User: The target is a DUF1353 domain-containing protein from Halomonadaceae: MEYGEFVGEVVTTWLVERESRDRLMRLEADFIYRDPQGREWLAPKGRTVNGASIPSFLWGPVFGSPYLGNFRRASVVHDIAEEDRERSSRDVHRMFFYAMRCDDTEPWLAGVIYAAVRVFGEKWGTPQSVAMPPTQDNIAAFLEMVHSSEFTGKDALDDLDSLLEDFMGRRMER

The starting minibinder is: MKEISKILKSEIKVLKDQISKLEKEEYKVIEDTGDTEEIQKLAKKVFQKQSIIIIILKFIKKLEQ

In silico complex, binder last:
Amino acid sequence: MEYGEFVGEVVTTWLVERESRDRLMRLEADFIYRDPQGREWLAPKGRTVNGASIPSFLWGPVFGSPYLGNFRRASVVHDIAEEDRERSSRDVHRMFFYAMRCDDTEPWLAGVIYAAVRVFGEKWGTPQSVAMPPTQDNIAAFLEMVHSSEFTGKDALDDLDSLLEDFMGRRMER
Amino acid sequence: MKEISKILKSEIKVLKDQISKLEKEEYKVIEDTGDTEEIQKLAKKVFQKQSIIIIILKFIKKLEQ
């Protein structure tokens, strides 16, 4: 497949949970995503995931849990990779985009989710990188940007990255 | 100020009603066909309307300061 492939099944046990959008699941089998570059991204048996790596303003009452859509498999491997931090945040978030597209997540939706983790997610691998704080003003500006004609173009990651770098750069000047 | 804020809150209620209808339609498509393209089309519409709600809420907060 153009966007890599998944190996294995996501087999989970729901753990006892509070009434909230945070759902804690334990993996009951190894699960792997192979990206288009041939790298393997392992979600090992016994690990737990809860969707904490995706900014919560995207997954309010309207969108539900990130584990209920056709990007569920991508979210599992992304959560593990973000917790482990064995690869840079740039590599982890770009993998997330490809994994979502591998499961046929619509290109604009995959772009929006990718943009959110890129802009608001924690950064590592570069000690001076700082995530954009999810203030009401920053969230509103982000939402305006992802609905703009400049963003709704093609699903090429390099074009998205250039636009996101410009967006973050302008907000830092303010 | 009070009149504009009241109008905007009314618009949010309309958007929430529209979102509820779209979510019900989405669940029906899941149950009936599982058509991934239609499901994602409906999810996009929901996200667009939720984005408008969030932007309106920011504006209301500024008006009521």

Which site is in play?

Expert: A target surface formed by helices and loops around Phe57 to Leu68, Glu106 to Val112 and Gln136 to His147. The two-helix binder starts without a reliable pose. All structures and binding outcomes here are computed, with no experiment behind them.

User: True or false: substituting K44E and Q48R in the binder would boost affinity.

Expert: False; predicted affinity goes down. Neither this candidate nor its parent, the best design so far, docks convincingly, so contacts cannot explain it.

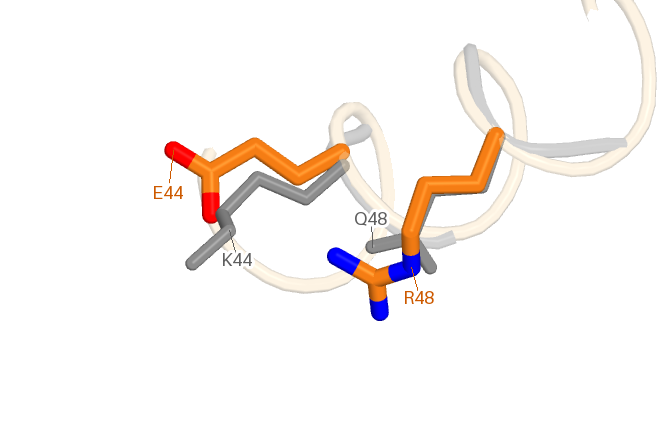
K44E and Q48R, with old side chains gray and new ones orange; target residues, blue in close-ups, are too distant to appear. Dashes in these pictures mark polar contacts in a single prediction; a bond that most other predictions lack is treated as absent in the text.

User: Rate I54M with I55S.

Expert: Harmful, the model suggests. Both sit on the second helix, still without a dependable pose to interpret.

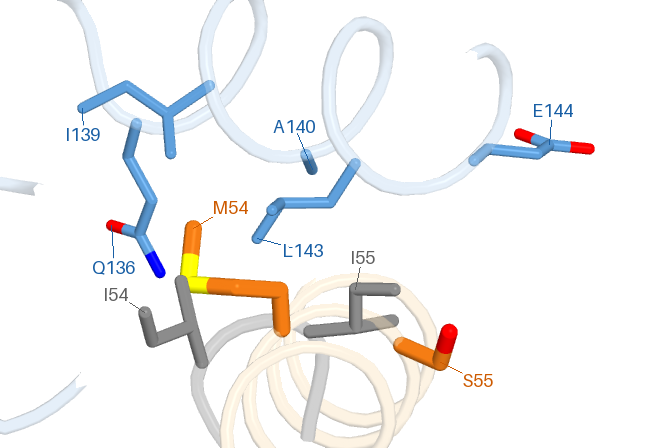
I54M and I55S with target Ala140, Leu143 and Glu144.

User: True or false: with V46D and I55L, the candidate binds less well than the parent.

Expert: True, as predicted. These second-helix substitutions also leave the pose unresolved, so the starting design stays.

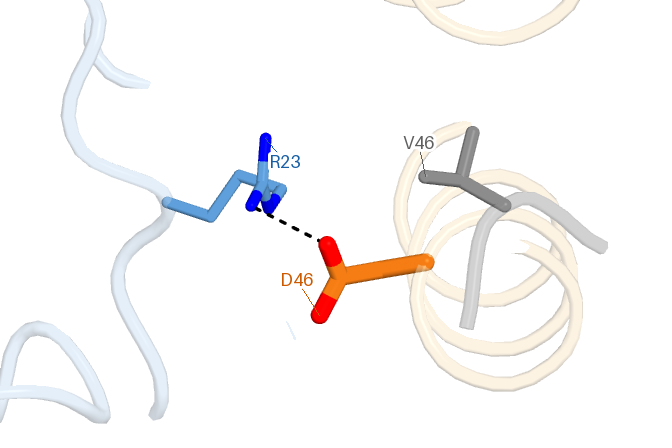
V46D with the target's Arg23.

User: Would E23R with Q40N make binding worse or better?

Expert: Far better, in the prediction, and a defined pose emerges. On the first helix, Arg23 hydrogen-bonds to the backbone of target Gly60 and Pro61. On the second, Asn40 hydrogen-bonds to target Trp108 and rests against Glu106. Either or both may anchor the binder, and this candidate becomes the parent.

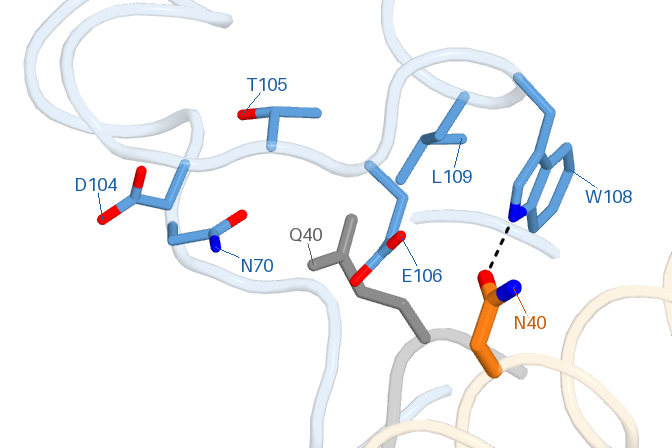
Q40N with target Glu106 and Trp108.

User: True or false: F47L with I54N would raise affinity.

Expert: False; computed affinity falls sharply and the pose is lost. Binder Phe47 nestles among target Leu58, Pro61, Trp108, Val112, Leu143, Val146 and His147, while Ile54 lies against Leu143. Leucine probably underfills that hydrophobic pocket, and polar asparagine may suit Leu143 poorly.

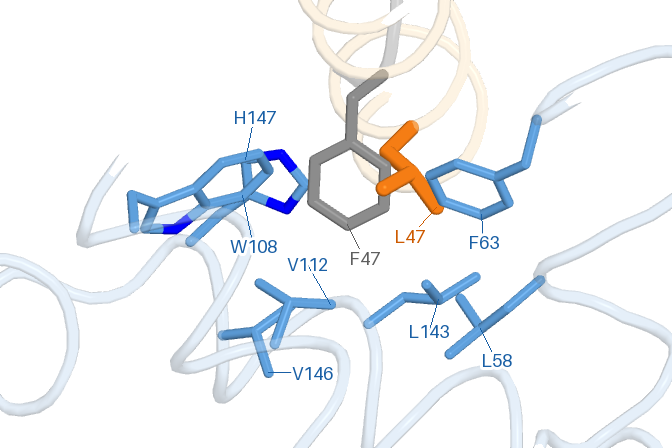
F47L with target Leu58, Trp108, Val112 and Leu143.

User: How do I54V and K58T rate?

Expert: Beneficial, by prediction, and both carry forward. Val54 keeps the contact with target Leu143. Thr58 covers Gln136, Asp137 and Ala140 as lysine does, adding a hydrogen bond to Gln136. Binder Ile55 gains Glu144, though Lys62 loses its salt bridge to Asp137. The shorter side chains may let the helix seat better.

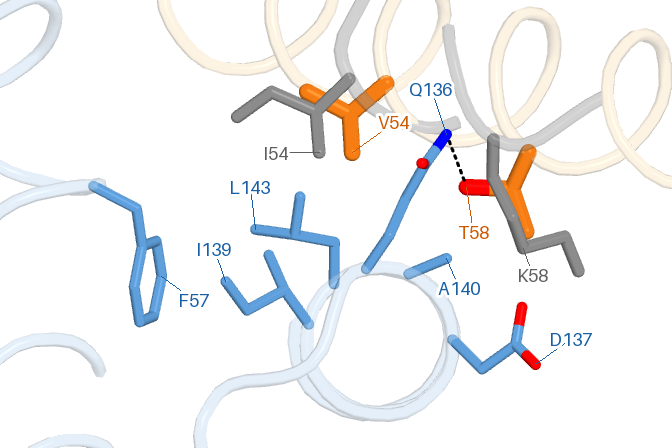
I54V and K58T with target Gln136, Asp137, Ala140 and Leu143.

User: True or false: R23E with S51V leaves binding weaker than the parent's.

Expert: True, much weaker in the model, with no settled pose. In the parent, Arg23 touches target Gly64, and Ser51 hydrogen-bonds to His147 beside Leu143. Glutamate reverses the charge and valine lacks the hydroxyl; either could be responsible.

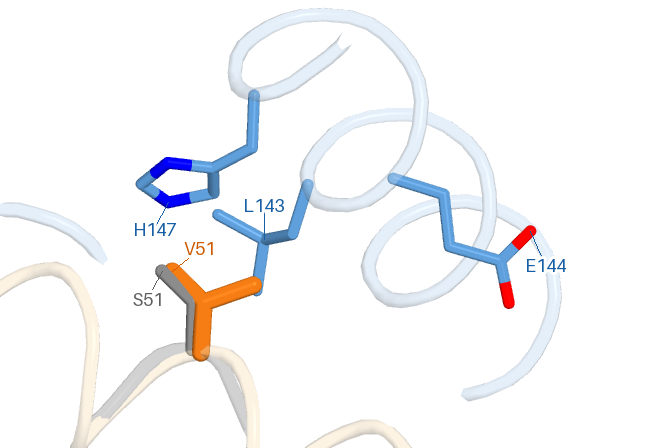
S51V with target Leu143, Glu144 and His147.

User: Worse or better with A43G and L57Q?

Expert: Neither, as modelled, so the parent stays. Gly43 only grazes target Leu68, which alanine packs against, and binder Tyr27 loses Pro66. Position 57 skims Gln136 either way. These losses seem tolerable.

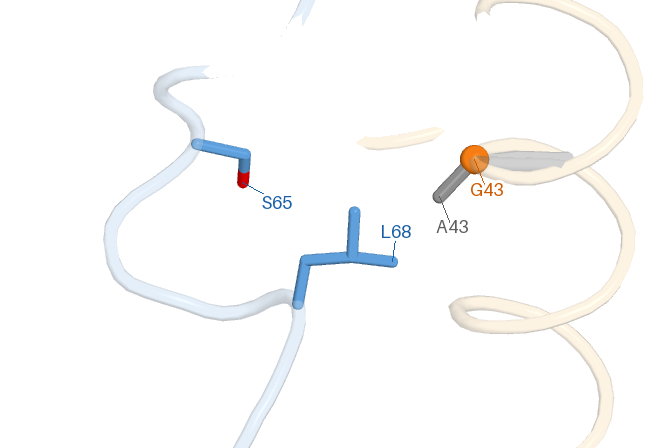
A43G with target Ser65 and Leu68.

User: True or false: S5I with K61R would boost affinity.

Expert: False; expected affinity stays level, and neither is kept. Binder position 5 makes no lasting contact. Arg61 goes beyond lysine's light touch, hydrogen-bonding to target Gln136 and pairing with Asp137, yet those links bring no evident gain.

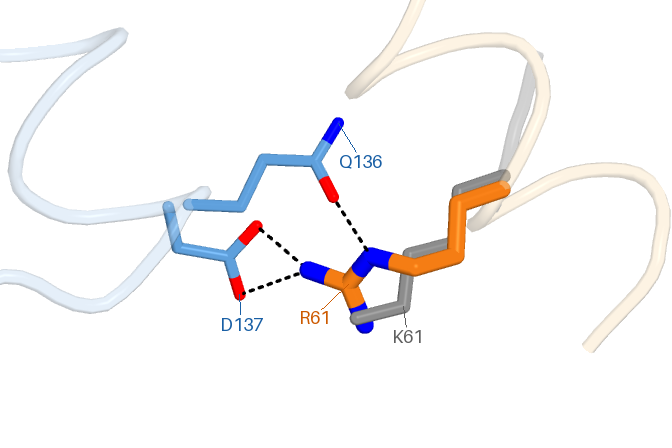
K61R with target Gln136 and Asp137.

User: Rate Q48N with L57V.

Expert: Harmful, according to the prediction. Asn48 keeps glutamine's contact with target His147 and adds a hydrogen bond, Val57 still brushes Gln136, and binder Lys62 regains Asp137. The contacts don't explain the decline.

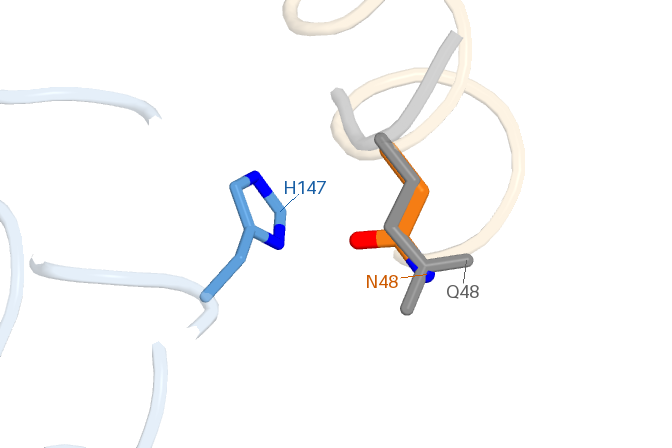
Q48N with target His147.

User: True or false: with I19Y and Q50Y, the candidate falls behind the parent.

Expert: False; it is predicted to bind better and becomes the parent. Tyr50 keeps glutamine's packing on target Pro61 and hydrogen-bonds to the Phe57 backbone, plausibly through its longer reach. Tyr19 brushes Gly60 and Pro61, where isoleucine has no steady contact. Binder Asn40 also bonds to Glu106, and Lys62 to Asp137. The two tyrosines' contributions cannot be separated.

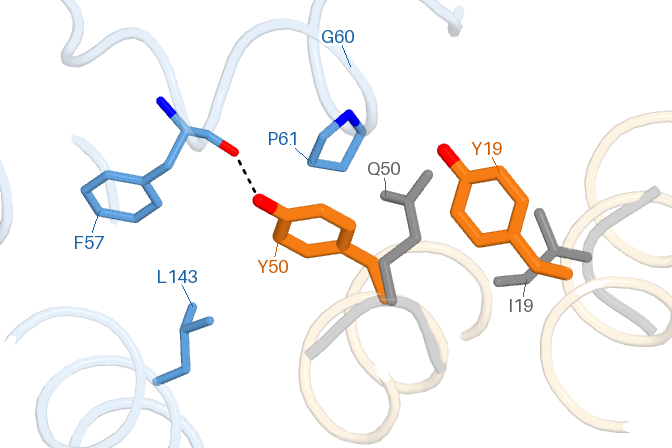
I19Y and Q50Y with target Phe57, Gly60 and Pro61.

User: Would R23Q with Q48Y help or hurt?

Expert: Hurt, in the model. Gln23 gives up arginine's hydrogen bond to the target's Pro61 backbone and its packing on Gly64 and Ser65, merely grazing Gly60. Binder Tyr27 loses Gly64 and Pro66 too, while Tyr48 still meets His147. Glutamine may be too short to hold this stretch.

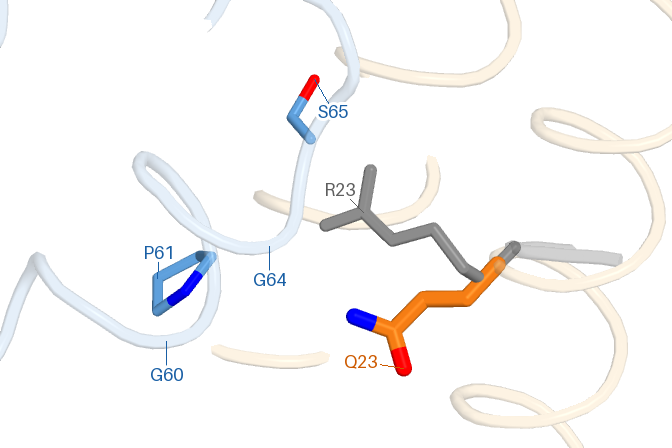
R23Q with target Gly60, Pro61, Gly64 and Ser65.

User: True or false: Y27Q with A43L would improve affinity.

Expert: False; predicted affinity drops steeply and docking becomes uncertain. The parent's Tyr27 hydrogen-bonds to the target's Gly64 backbone and lies on Pro66, a good partner for aromatic rings. Glutamine has no ring, and leucine may crowd target Leu68 where alanine fits.

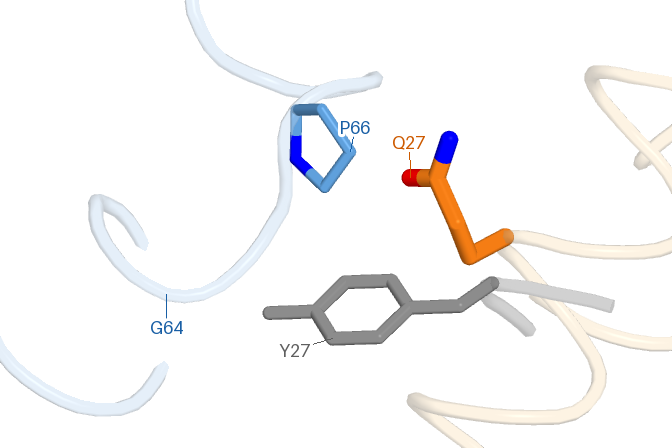
Y27Q with target Gly64 and Pro66.

User: Rate R23K with V54T.

Expert: Harmful, as computed. Lys23 keeps the charge but loses the bond to target Pro61, suggesting that arginine's guanidinium group matters. Thr54 still meets Leu143, though with a more polar surface, and binder Phe47 loses Leu58 and Pro61.

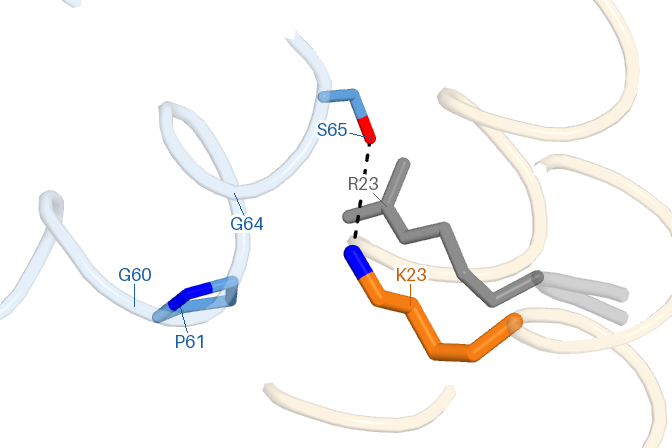
R23K with target Gly60, Pro61, Gly64 and Ser65.

User: True or false: N40Y with Q48N binds less well than the parent.

Expert: True, far less well by prediction. Tyr40 still lies against target Tyr67 and Glu106 but forfeits asparagine's hydrogen bonds to Glu106 and Trp108. Asn48 barely reaches His147, and binder Phe47 loses Val146. The compact amide at 40 probably fits its partners better than a bulky ring.

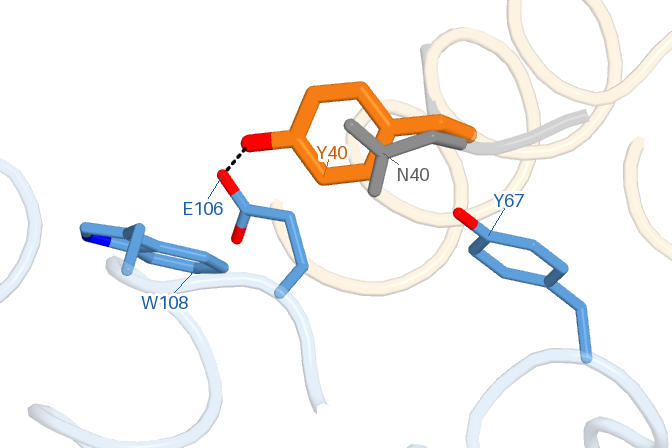
N40Y with target Tyr67, Glu106 and Trp108.

User: Worse or better with I39F and K44D?

Expert: Much worse, the model says, with no trustworthy pose. The parent's Ile39 rests on target Tyr67, and its Lys44 on Trp108. Phenylalanine may be too bulky, while aspartate lacks the long, positive side chain that suits a tryptophan ring.

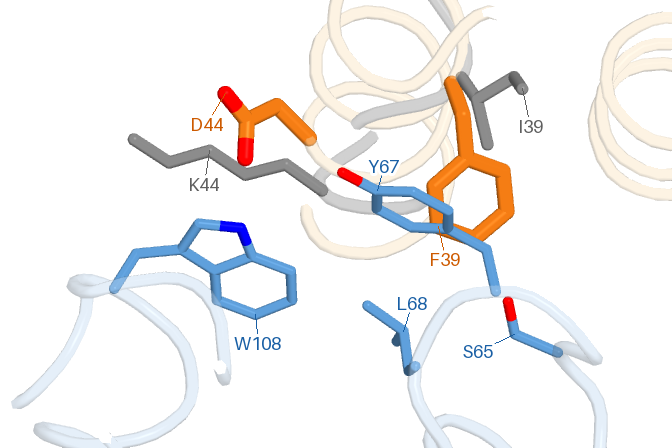
I39F and K44D with target Tyr67, Leu68 and Trp108.

User: True or false: Y27L with K44E would boost affinity.

Expert: False; modelled affinity plunges and the pose dissolves. Leucine cannot make tyrosine's side-chain bond to target Gly64, and glutamate replaces the lysine on Trp108. Every candidate with an acid at 44 fares worse, though always alongside another substitution.

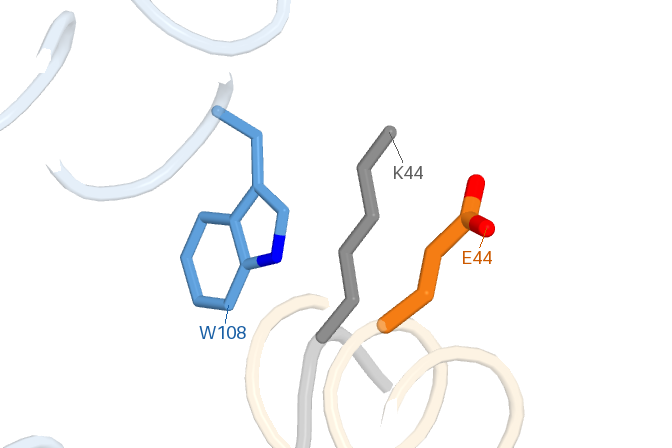
K44E with target Trp108.

User: Rate Y19L with Y27D.

Expert: Harmful, as predicted, though a pose survives. Neither new residue holds a contact, so the tyrosines' links to target Gly60, Pro61, Gly64 and Pro66 go. Binder Arg23 also slips off Gly64 and Ser65, hinting that the tyrosines help position it.

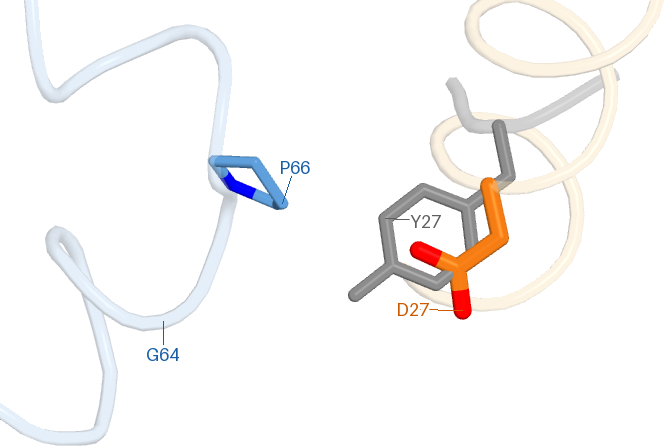
Y27D with target Gly64 and Pro66.

User: Which design comes out best?

Expert: The one carrying I19Y, E23R, Q40N, Q50Y, I54V and K58T. It has a confident modelled interface and is predicted to bind far better than the start: MKEISKILKSEIKVLKDQYSKLRKEEYKVIEDTGDTEEINKLAKKVFQKYSIIVIILTFIKKLEQ

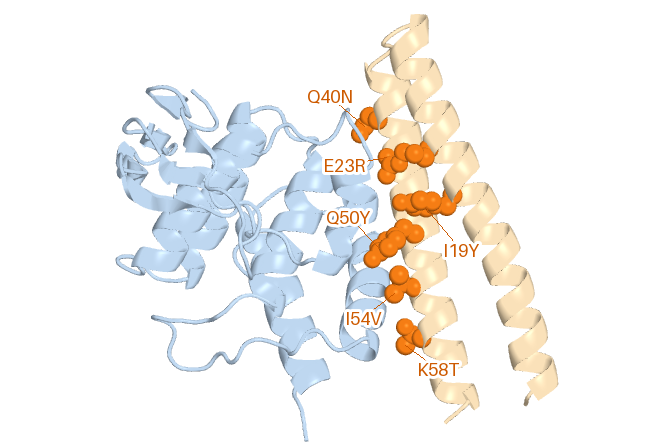
The final complex, with the target pale blue, the binder pale orange and the substituted side chains as orange spheres.

User: What does this target want from a binder?

Expert: Substitutions come in pairs, so individual roles are inferred. The predictions favor a large aromatic, Phe47, in the pocket around target Leu58, Trp108 and Val112, and a modest hydrophobe, Val54, on Leu143. They favor long hydrogen-bond donors that reach the target's backbone: Arg23 to Pro61, Tyr27 to Gly64 and Tyr50 to Phe57.

Compact polar side chains suit the other bonds: binder Asn40 to target Glu106 and Trp108, Ser51 to His147, and Thr58 to Gln136. Keeping binder Lys44 on Trp108 and Gln48 on His147 also looks preferable.

The predictions argue against acids at binder positions 23 and 44, losing the ring at 27 or 47, polar residues at 54, and extra bulk at 39, 40 or 43. An added hydrogen bond or salt bridge does not guarantee better predicted binding.